# Nanobody edits against a Shewanella TfoX C-terminal domain-containing protein

The target is a TfoX C-terminal domain-containing protein from Shewanella, possibly a single domain of it.

Target sequence: MNVDKLPGLGPKSTLWLNKIDIVTKDDLEKVGPVLTMIRLEREGFNPGLNMLYALVGAVEGIHWQEVARSRKAELVLALDSARELDKLS

Starting nanobody, numbered sequentially along the chain: QVQLQESGGGLVQPGGSLRLSCAASGFTSNVVLMSWVRQAPGEGREWVSYIITSLGETYYADSVKGRFTIARDNVKNTLYLLMDSLKSDDTAVYYCARVGARRVGGGFYKLYIVWGQGTQVTVSS

Backbone model:
Amino acid sequence: MNVDKLPGLGPKSTLWLNKIDIVTKDDLEKVGPVLTMIRLEREGFNPGLNMLYALVGAVEGIHWQEVARSRKAELVLALDSARELDKLS
Amino acid sequence: QVQLQESGGGLVQPGGSLRLSCAASGFTSNVVLMSWVRQAPGEGREWVSYIITSLGETYYADSVKGRFTIARDNVKNTLYLLMDSLKSDDTAVYYCARVGARRVGGGFYKLYIVWGQGTQVTVSS
Repeated sequence: MNVDKLPGLGPKSTLWLNKIDIVTKDDLEKVGPVLTMIRLEREGFNPGLNMLYALVGAVEGIHWQEVARSRKAELVLALDSARELDKLS
Repeated sequence: QVQLQESGGGLVQPGGSLRLSCAASGFTSNVVLMSWVRQAPGEGREWVSYIITSLGETYYADSVKGRFTIARDNVKNTLYLLMDSLKSDDTAVYYCARVGARRVGGGFYKLYIVWGQGTQVTVSS
């Protein structure tokens, strides 16, 4: 299934994902939501937390608003930790 | 405090395999990320692979993708790095490292890294 068919991912998200070679849901699952955010940032995009919630929701089959309500703190820590490691590499 | 100890390094021929282990002891809480880092003589550190604990999400450096596998055993509090198809460029000291978070007041947190002692991997033709 192409990412343009996943709930919560619109035309802008799809364009950004395609530029980092994430075209299908399988591609997204292989990389993972947090690492996808890191790749987008490396490419010079400025994705916000709603993008992370949408990526998690697309992978897990959950509405992104439910992800934001129940998992924000967890996801922010994960993203910040990945950013710290990315700075060191 | 948590202490990390690596094991499983050694001398191996090109094309060989090794499994590194990283045992954690002491109090471990708020671990956000577990990782393997390597450093070759005279070079900087390279983040080889990591796991984001809450998501199970894994990262691999391009230099090791398809050859290395990171895994964890939460019961034993141990992180593994399975290394296949080893090349001379993989020669390095391999460290495990964890990123944890602690509250510092006002609703803020601070990230910190705990490092292991390192284990030598030598791939010699």

All structures and effects on binding are a prediction model's estimates, presumably reasonable but never measured.

1. Leu55Gly + Tyr109Arg ranks worse than the starting design, which remains the incumbent. In that design, binder Leu55 in CDR2 rests against target Val34 and Leu75, while Tyr109 in CDR3 lies on target Leu77 and hydrogen-bonds to Asp80. The edits remove nonpolar surface from both loops, but the candidate cannot be placed reliably on the target, and neither edit can be singled out.

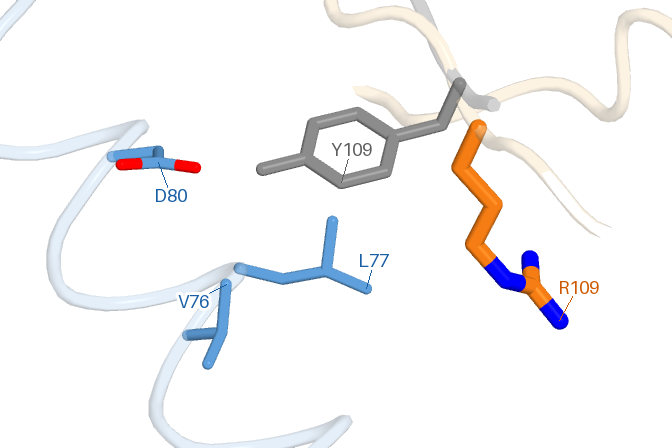
Tyr109Arg is shown with the old side chain in gray, the new one in orange, and target Val76, Leu77 and Asp80 in blue. Dashes in these pictures mark polar contacts in a single prediction; the description keeps to bonds found in a majority of the models.

2. Leu55Gly + Ala101Val ranks about level with the incumbent and is not kept. Glycine gives up the packing against target Val34 and Leu75. In CDR3, binder Ala101 only grazes target Leu77, whereas valine meets Leu85 in a different binding orientation. The new contact may offset the lost ones, although the paired edits leave this uncertain.

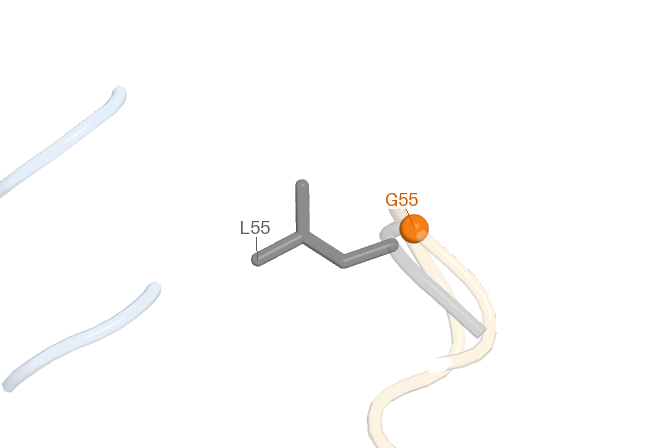
Leu55Gly is shown with the old binder laid onto the new pose and no target residue near enough to draw.

3. Leu55Val + Ile113Glu is inferior by the score. Valine shortens the binder side chain that reaches target Val34 and Leu75, and glutamate puts a charge into CDR3 where isoleucine brushes target Leu88. Either could be costly beside nonpolar residues, but there is no dependable model of the complex to distinguish them.

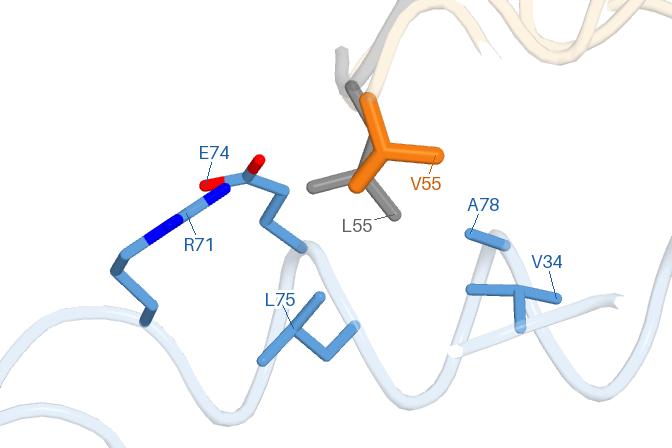
Leu55Val appears beside target Val34, Arg71, Glu74, Leu75 and Ala78.

4. Tyr50Asn ranks far worse. The binder's tyrosine in CDR2 spans target Leu35 and Leu85, which belong to separate helices, and with asparagine the predicted placement becomes uncertain. A short polar amide probably cannot replace the broad surface that the ring offers these leucines.

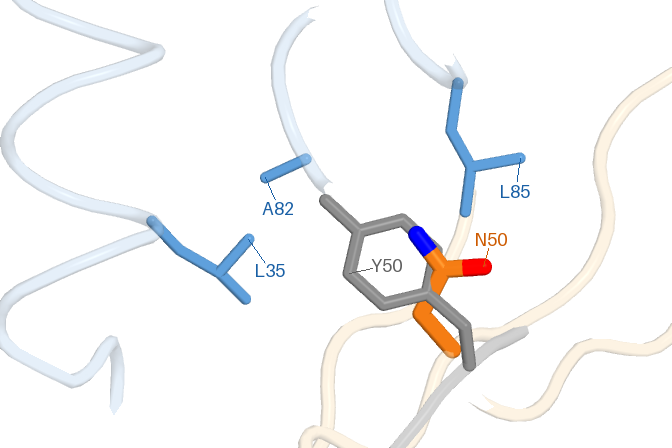
Tyr50Asn is overlaid on the earlier design's pose, with target Leu35, Ala82 and Leu85.

5. Thr58Ser is computed to be roughly neutral, so the incumbent stands. Binder Thr58 in CDR2 only skims target Val31 and Leu35, and serine makes no consistent contact. Elsewhere, binder Ala101 settles against target Leu77. The threonine's methyl group appears to contribute little at this edge of the interface.

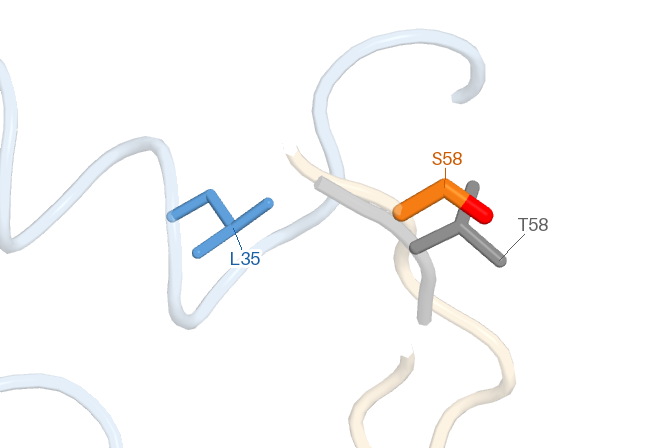
Thr58Ser is drawn next to target Leu35.

6. Tyr59Leu leaves the ranking essentially unchanged and is not carried forward. At this CDR2 position of the binder, both tyrosine and leucine lie against target Leu35. An aliphatic side chain seems sufficient for that contact, with no evident need here for the ring or its hydroxyl.

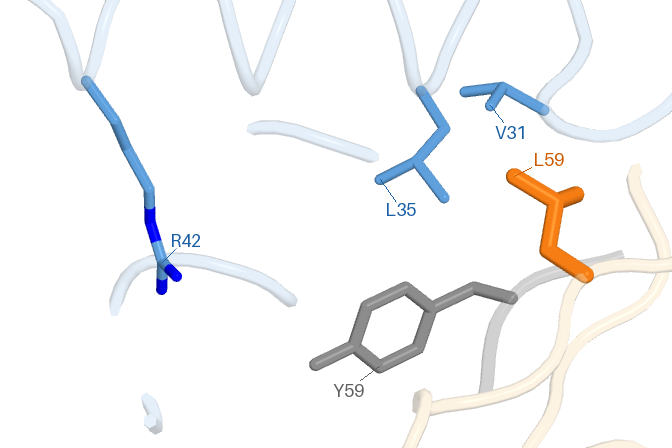
Tyr59Leu is shown with target Val31, Leu35 and Arg42.

7. Tyr50Thr is computed to be strongly unfavorable. The binder again loses the ring that covers target Leu35 and Leu85, and no trustworthy arrangement emerges. Threonine has a methyl group but little reach, so this result and the asparagine one together suggest a need for a large, mostly nonpolar side chain.

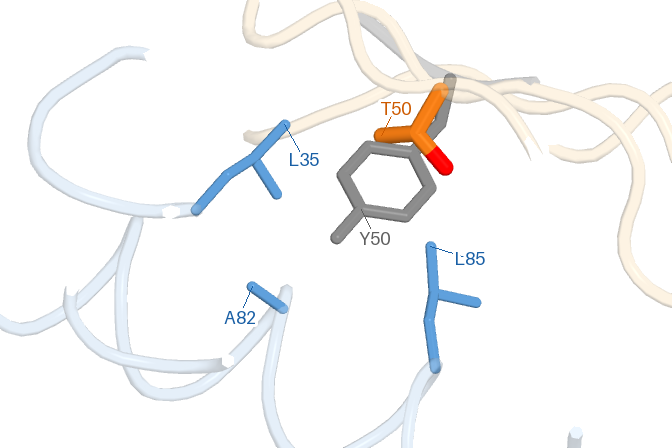
Tyr50Thr is superimposed on the earlier design's pose, near target Leu35, Ala82 and Leu85.

8. Leu33His ranks worse. Binder Leu33 in CDR1 sits against target Ser81 and Leu85, one helical turn apart. The candidate's position on the target is unresolved, but a flat, polar imidazole is plausibly a poorer partner for this surface than a branched hydrocarbon.

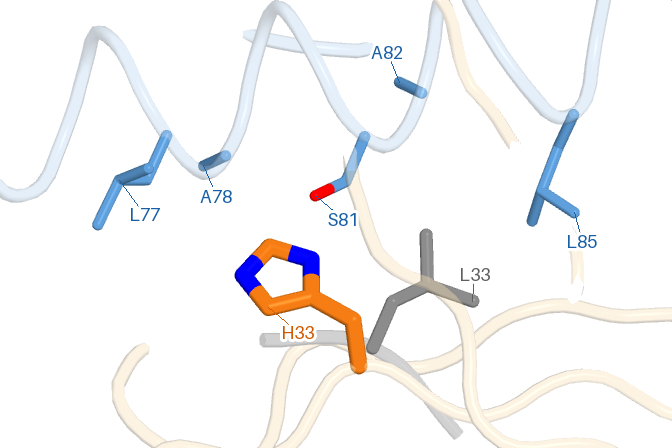
Leu33His is laid onto the earlier design's pose, alongside target Leu77, Ala78, Ser81, Ala82 and Leu85.

9. Ile52Asp is far inferior by the score. The binder's isoleucine in CDR2 contacts target Val34 and Ala78, whose side chains offer a carboxylate no hydrogen bond or countercharge. Lost packing and the cost of drawing a charge out of water are likely causes, though the complex is too uncertain to show this.

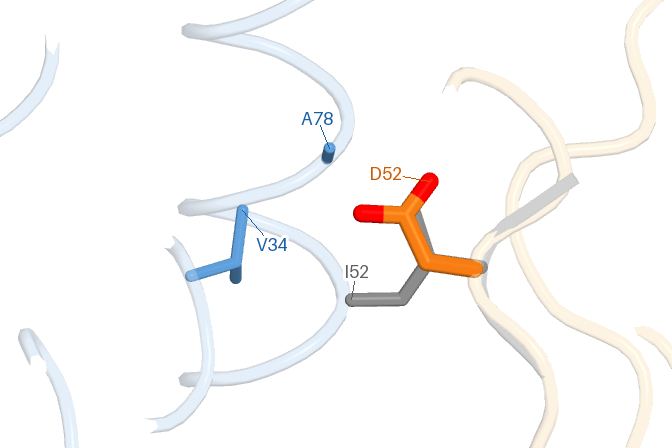
Ile52Asp is placed on the earlier design's pose, with target Val34 and Ala78.

10. Val32Leu + Tyr59Leu is computed to be unfavorable. In the incumbent, binder Val32 in CDR1 touches target Leu77 and binder Tyr59 touches target Leu35; the candidate has no reliable placement. Because Tyr59Leu alone is neutral, suspicion falls on the longer side chain at position 32, or on the combination.

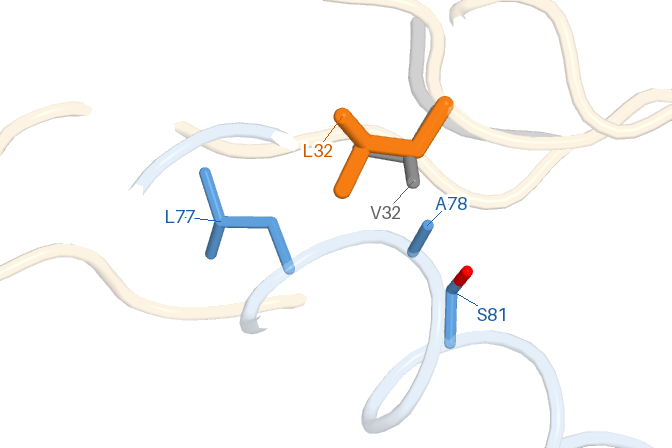
Val32Leu appears with target Leu77, Ala78 and Ser81.

11. Val32Thr + Thr53Trp ranks far better and becomes the incumbent. Binder position 32 exchanges packing against target Leu77 for a hydrogen bond to Ser81, as threonine keeps valine's branched shape while supplying a hydroxyl. Binder position 53 in CDR2 has no persistent target contact before or after. The hydrogen bond is the visible explanation, but tryptophan could act indirectly on loop shape, and neither edit is tested alone.

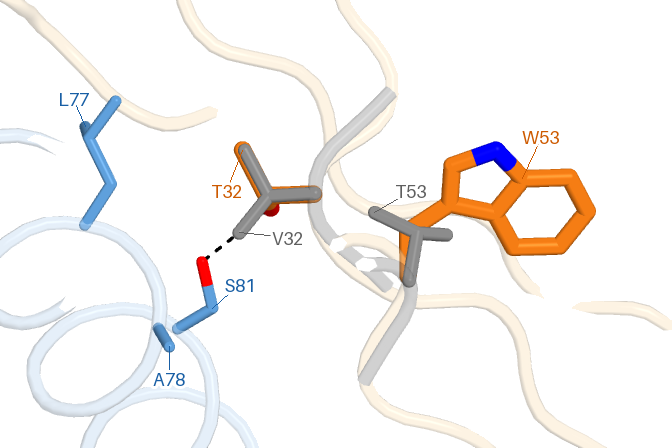
The close-up of Val32Thr + Thr53Trp includes target Leu77, Ala78 and Ser81.

12. Leu111Arg ranks worse than the new incumbent. Binder Leu111 in CDR3 rests on target Asp80, and arginine adds a salt bridge to it and a contact with target Glu84. The binder also shifts, gaining contacts with target Ala82, Leu85 and Leu88, while its Trp47, Tyr50 and Leu55 leave target Leu88, Leu35 and Val34, respectively. The ion pair apparently does not pay for this rearrangement.

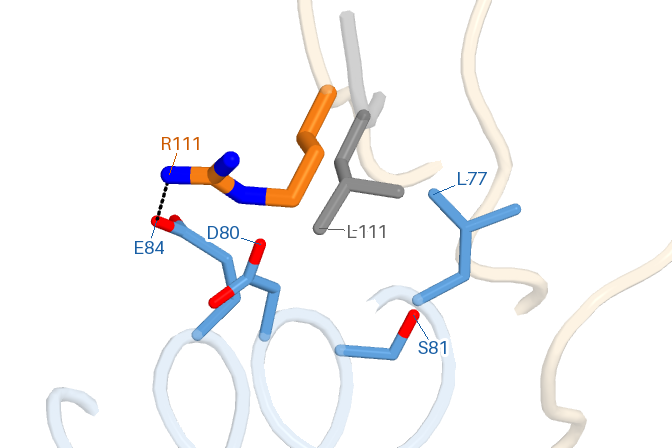
Leu111Arg is drawn among target Leu77, Asp80, Ser81 and Glu84.

13. With Thr32Ser, the candidate is inferior by the score. Serine keeps the hydrogen bond to target Ser81 and also touches Leu77, and binder Lys65 is no longer near the like-charged target Arg39. These contacts do not explain the decline. Threonine's branching may help to shape CDR1, since a hydroxyl alone does not reproduce its effect.

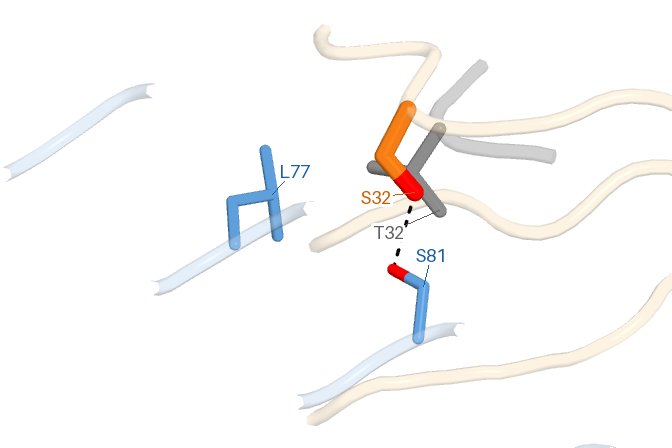
Thr32Ser is shown beside target Leu77 and Ser81.

14. Val99Ile is computed to be favorable and joins the incumbent. Binder Val99 in CDR3 is only in marginal contact with target Ser81 and Leu85, whereas isoleucine packs against Glu84 and Leu85. The extra carbon probably fills space along the target helix while preserving the branch next to the backbone.

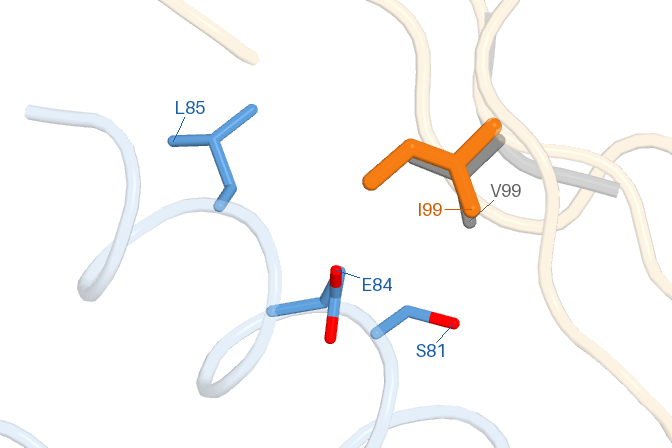
Val99Ile appears with target Ser81, Glu84 and Leu85.

15. Tyr50Asn + Leu55Ser ranks far worse. Small polar residues replace the binder's ring on target Leu35 and Leu85 and its leucine on target Val34 and Leu75, leaving no well-defined complex. Tyr50Asn alone is very unfavorable in the starting design and may account for the result, so the serine's share is unknown.

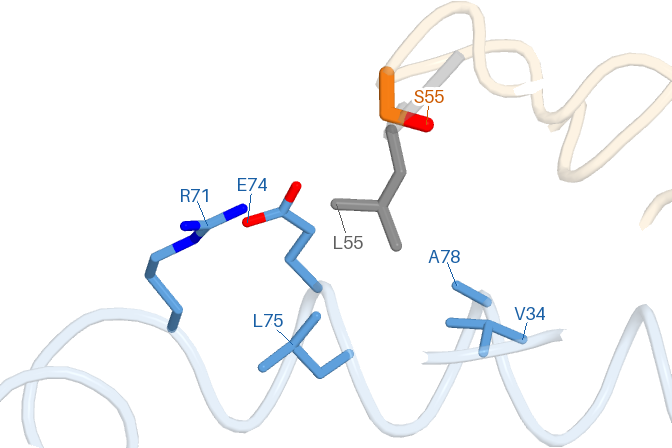
Leu55Ser is overlaid on the earlier design's pose, with target Val34, Arg71, Glu74, Leu75 and Ala78.

16. Glu57Gln is comparable to the incumbent by the score and is not adopted. Binder Glu57 in CDR2 lies along target Gly32, Pro33 and Val34 and hydrogen-bonds to the backbone of Val34 and Leu35; glutamine merely brushes target Glu60. Meanwhile binder Ser35 reaches target Leu85, binder Trp47 moves from target Leu88 and Ser89 to Leu35, and binder Tyr50 trades target Leu35 for Ala82. This repacking may compensate for the lost hydrogen bonds.

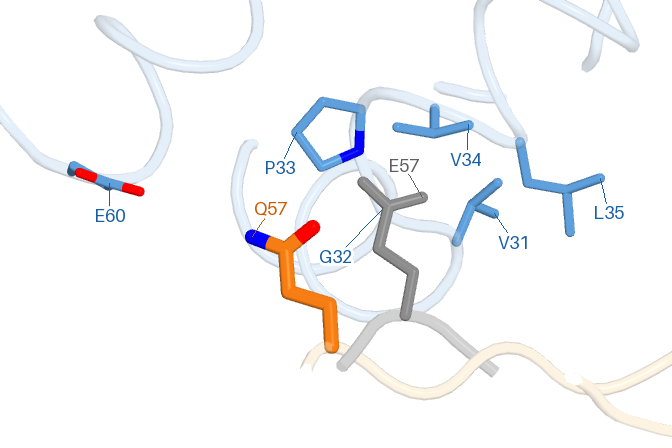
Glu57Gln is shown with target Val31 through Leu35 and Glu60.

17. Glu57Gln + Thr58Met also ranks about the same, and neither edit is kept. The backbone hydrogen bonds again disappear, with glutamine only grazing target Val34 and Glu60, and methionine loses threonine's faint contact with target Leu35. Similar repacking follows, now with a backbone hydrogen bond between binder Trp47 and target Ser89. Binder position 58 again seems to matter little.

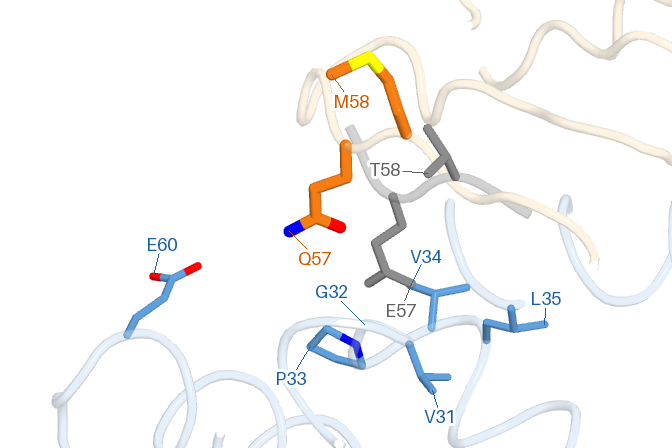
The view of Glu57Gln + Thr58Met includes target Val31 through Leu35 and Glu60.

18. Tyr50Met is computed to be unfavorable. Methionine keeps the contact with target Leu85 but not with Leu35. Binder Tyr59 picks up target Leu35 and binder Ser35 meets target Leu85, while binder Leu33 moves from target Leu85 to Ala82. Binder Trp47 and Glu57 lose target Leu88 and Pro33, respectively. The penalty is milder than for asparagine or threonine in the starting design, suggesting that a flexible nonpolar chain partly replaces the ring.

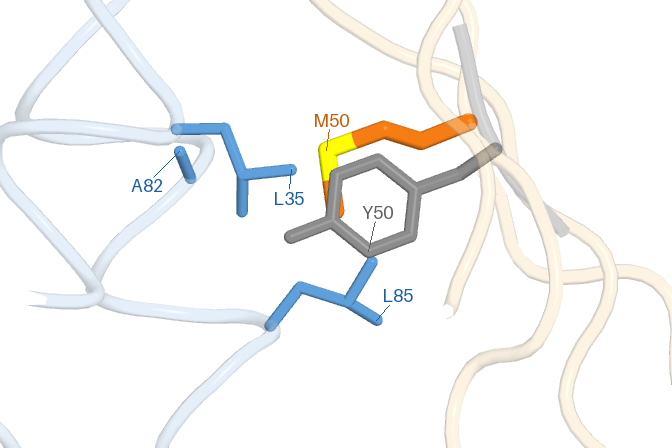
Tyr50Met is drawn beside target Leu35, Ala82 and Leu85.

19. Ile113Phe is superior by the score and becomes the incumbent. Binder Ile113 in CDR3 scarcely reaches target Leu88, whereas phenylalanine lies across Glu84, Leu85 and Leu88. Binder Ser35 and Val37 gain target Leu85 and Leu88, respectively, and binder Trp47 gives up its packing on target Leu88 and Ser89 to replace binder Tyr50 against target Leu35. Much of this repacking also occurs in the neutral Glu57Gln candidates, so the improvement probably comes from the ring and the fuller cover of target Leu88.

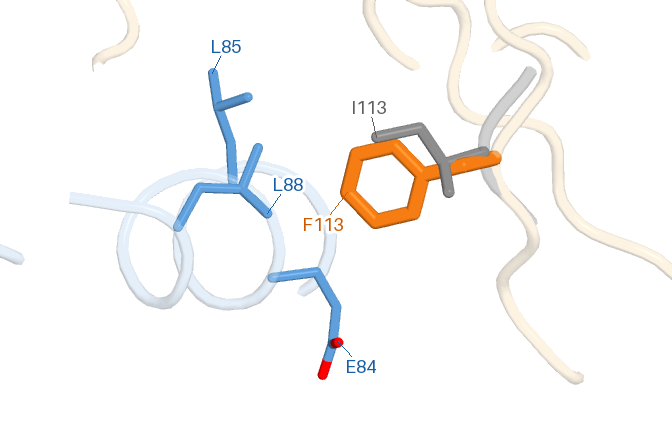
Ile113Phe appears with target Glu84, Leu85 and Leu88.

The best design overall carries Val32Thr + Thr53Trp + Val99Ile + Ile113Phe. It ranks far better than the starting nanobody, and its interface is predicted with confidence.

Final sequence: QVQLQESGGGLVQPGGSLRLSCAASGFTSNVTLMSWVRQAPGEGREWVSYIIWSLGETYYADSVKGRFTIARDNVKNTLYLLMDSLKSDDTAVYYCARIGARRVGGGFYKLYFVWGQGTQVTVSS

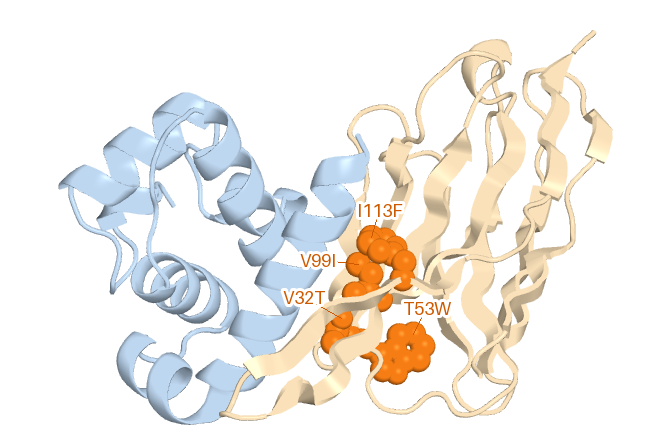
The whole final complex shows the target in pale blue, the binder in pale orange, and the side chains that differ from the start as orange spheres.

The predictions favor a binder that covers the target's helical face from Glu74 to Leu88, together with the neighboring Val34 and Leu35. Target Leu85 is central, surrounded in the final model by binder Leu33, Ser35, Trp47, Tyr50 and Phe113. The preferred binder side chains are aromatic at 50 and 113 and branched and nonpolar at 33, 52 and 99. At 32 the preference is threonine, which hydrogen-bonds to target Ser81, in company with Trp53, whose separate contribution is unknown. Binder Leu55 and Tyr109 are sensible to retain, although they are tested only in paired edits. Binder positions 57 to 59 tolerate the single edits tried in earlier designs, but Tyr59 is more engaged in the final model and may be less forgiving there.

The predictions disfavor small polar residues at binder position 50 and, less strongly, methionine. They also disfavor aspartate at 52, histidine at 33, serine in place of threonine at 32, and arginine at 111 despite its salt bridge. Extending nonpolar packing toward target Leu85 and Leu88 is computed to be more productive than any of the new charges tried.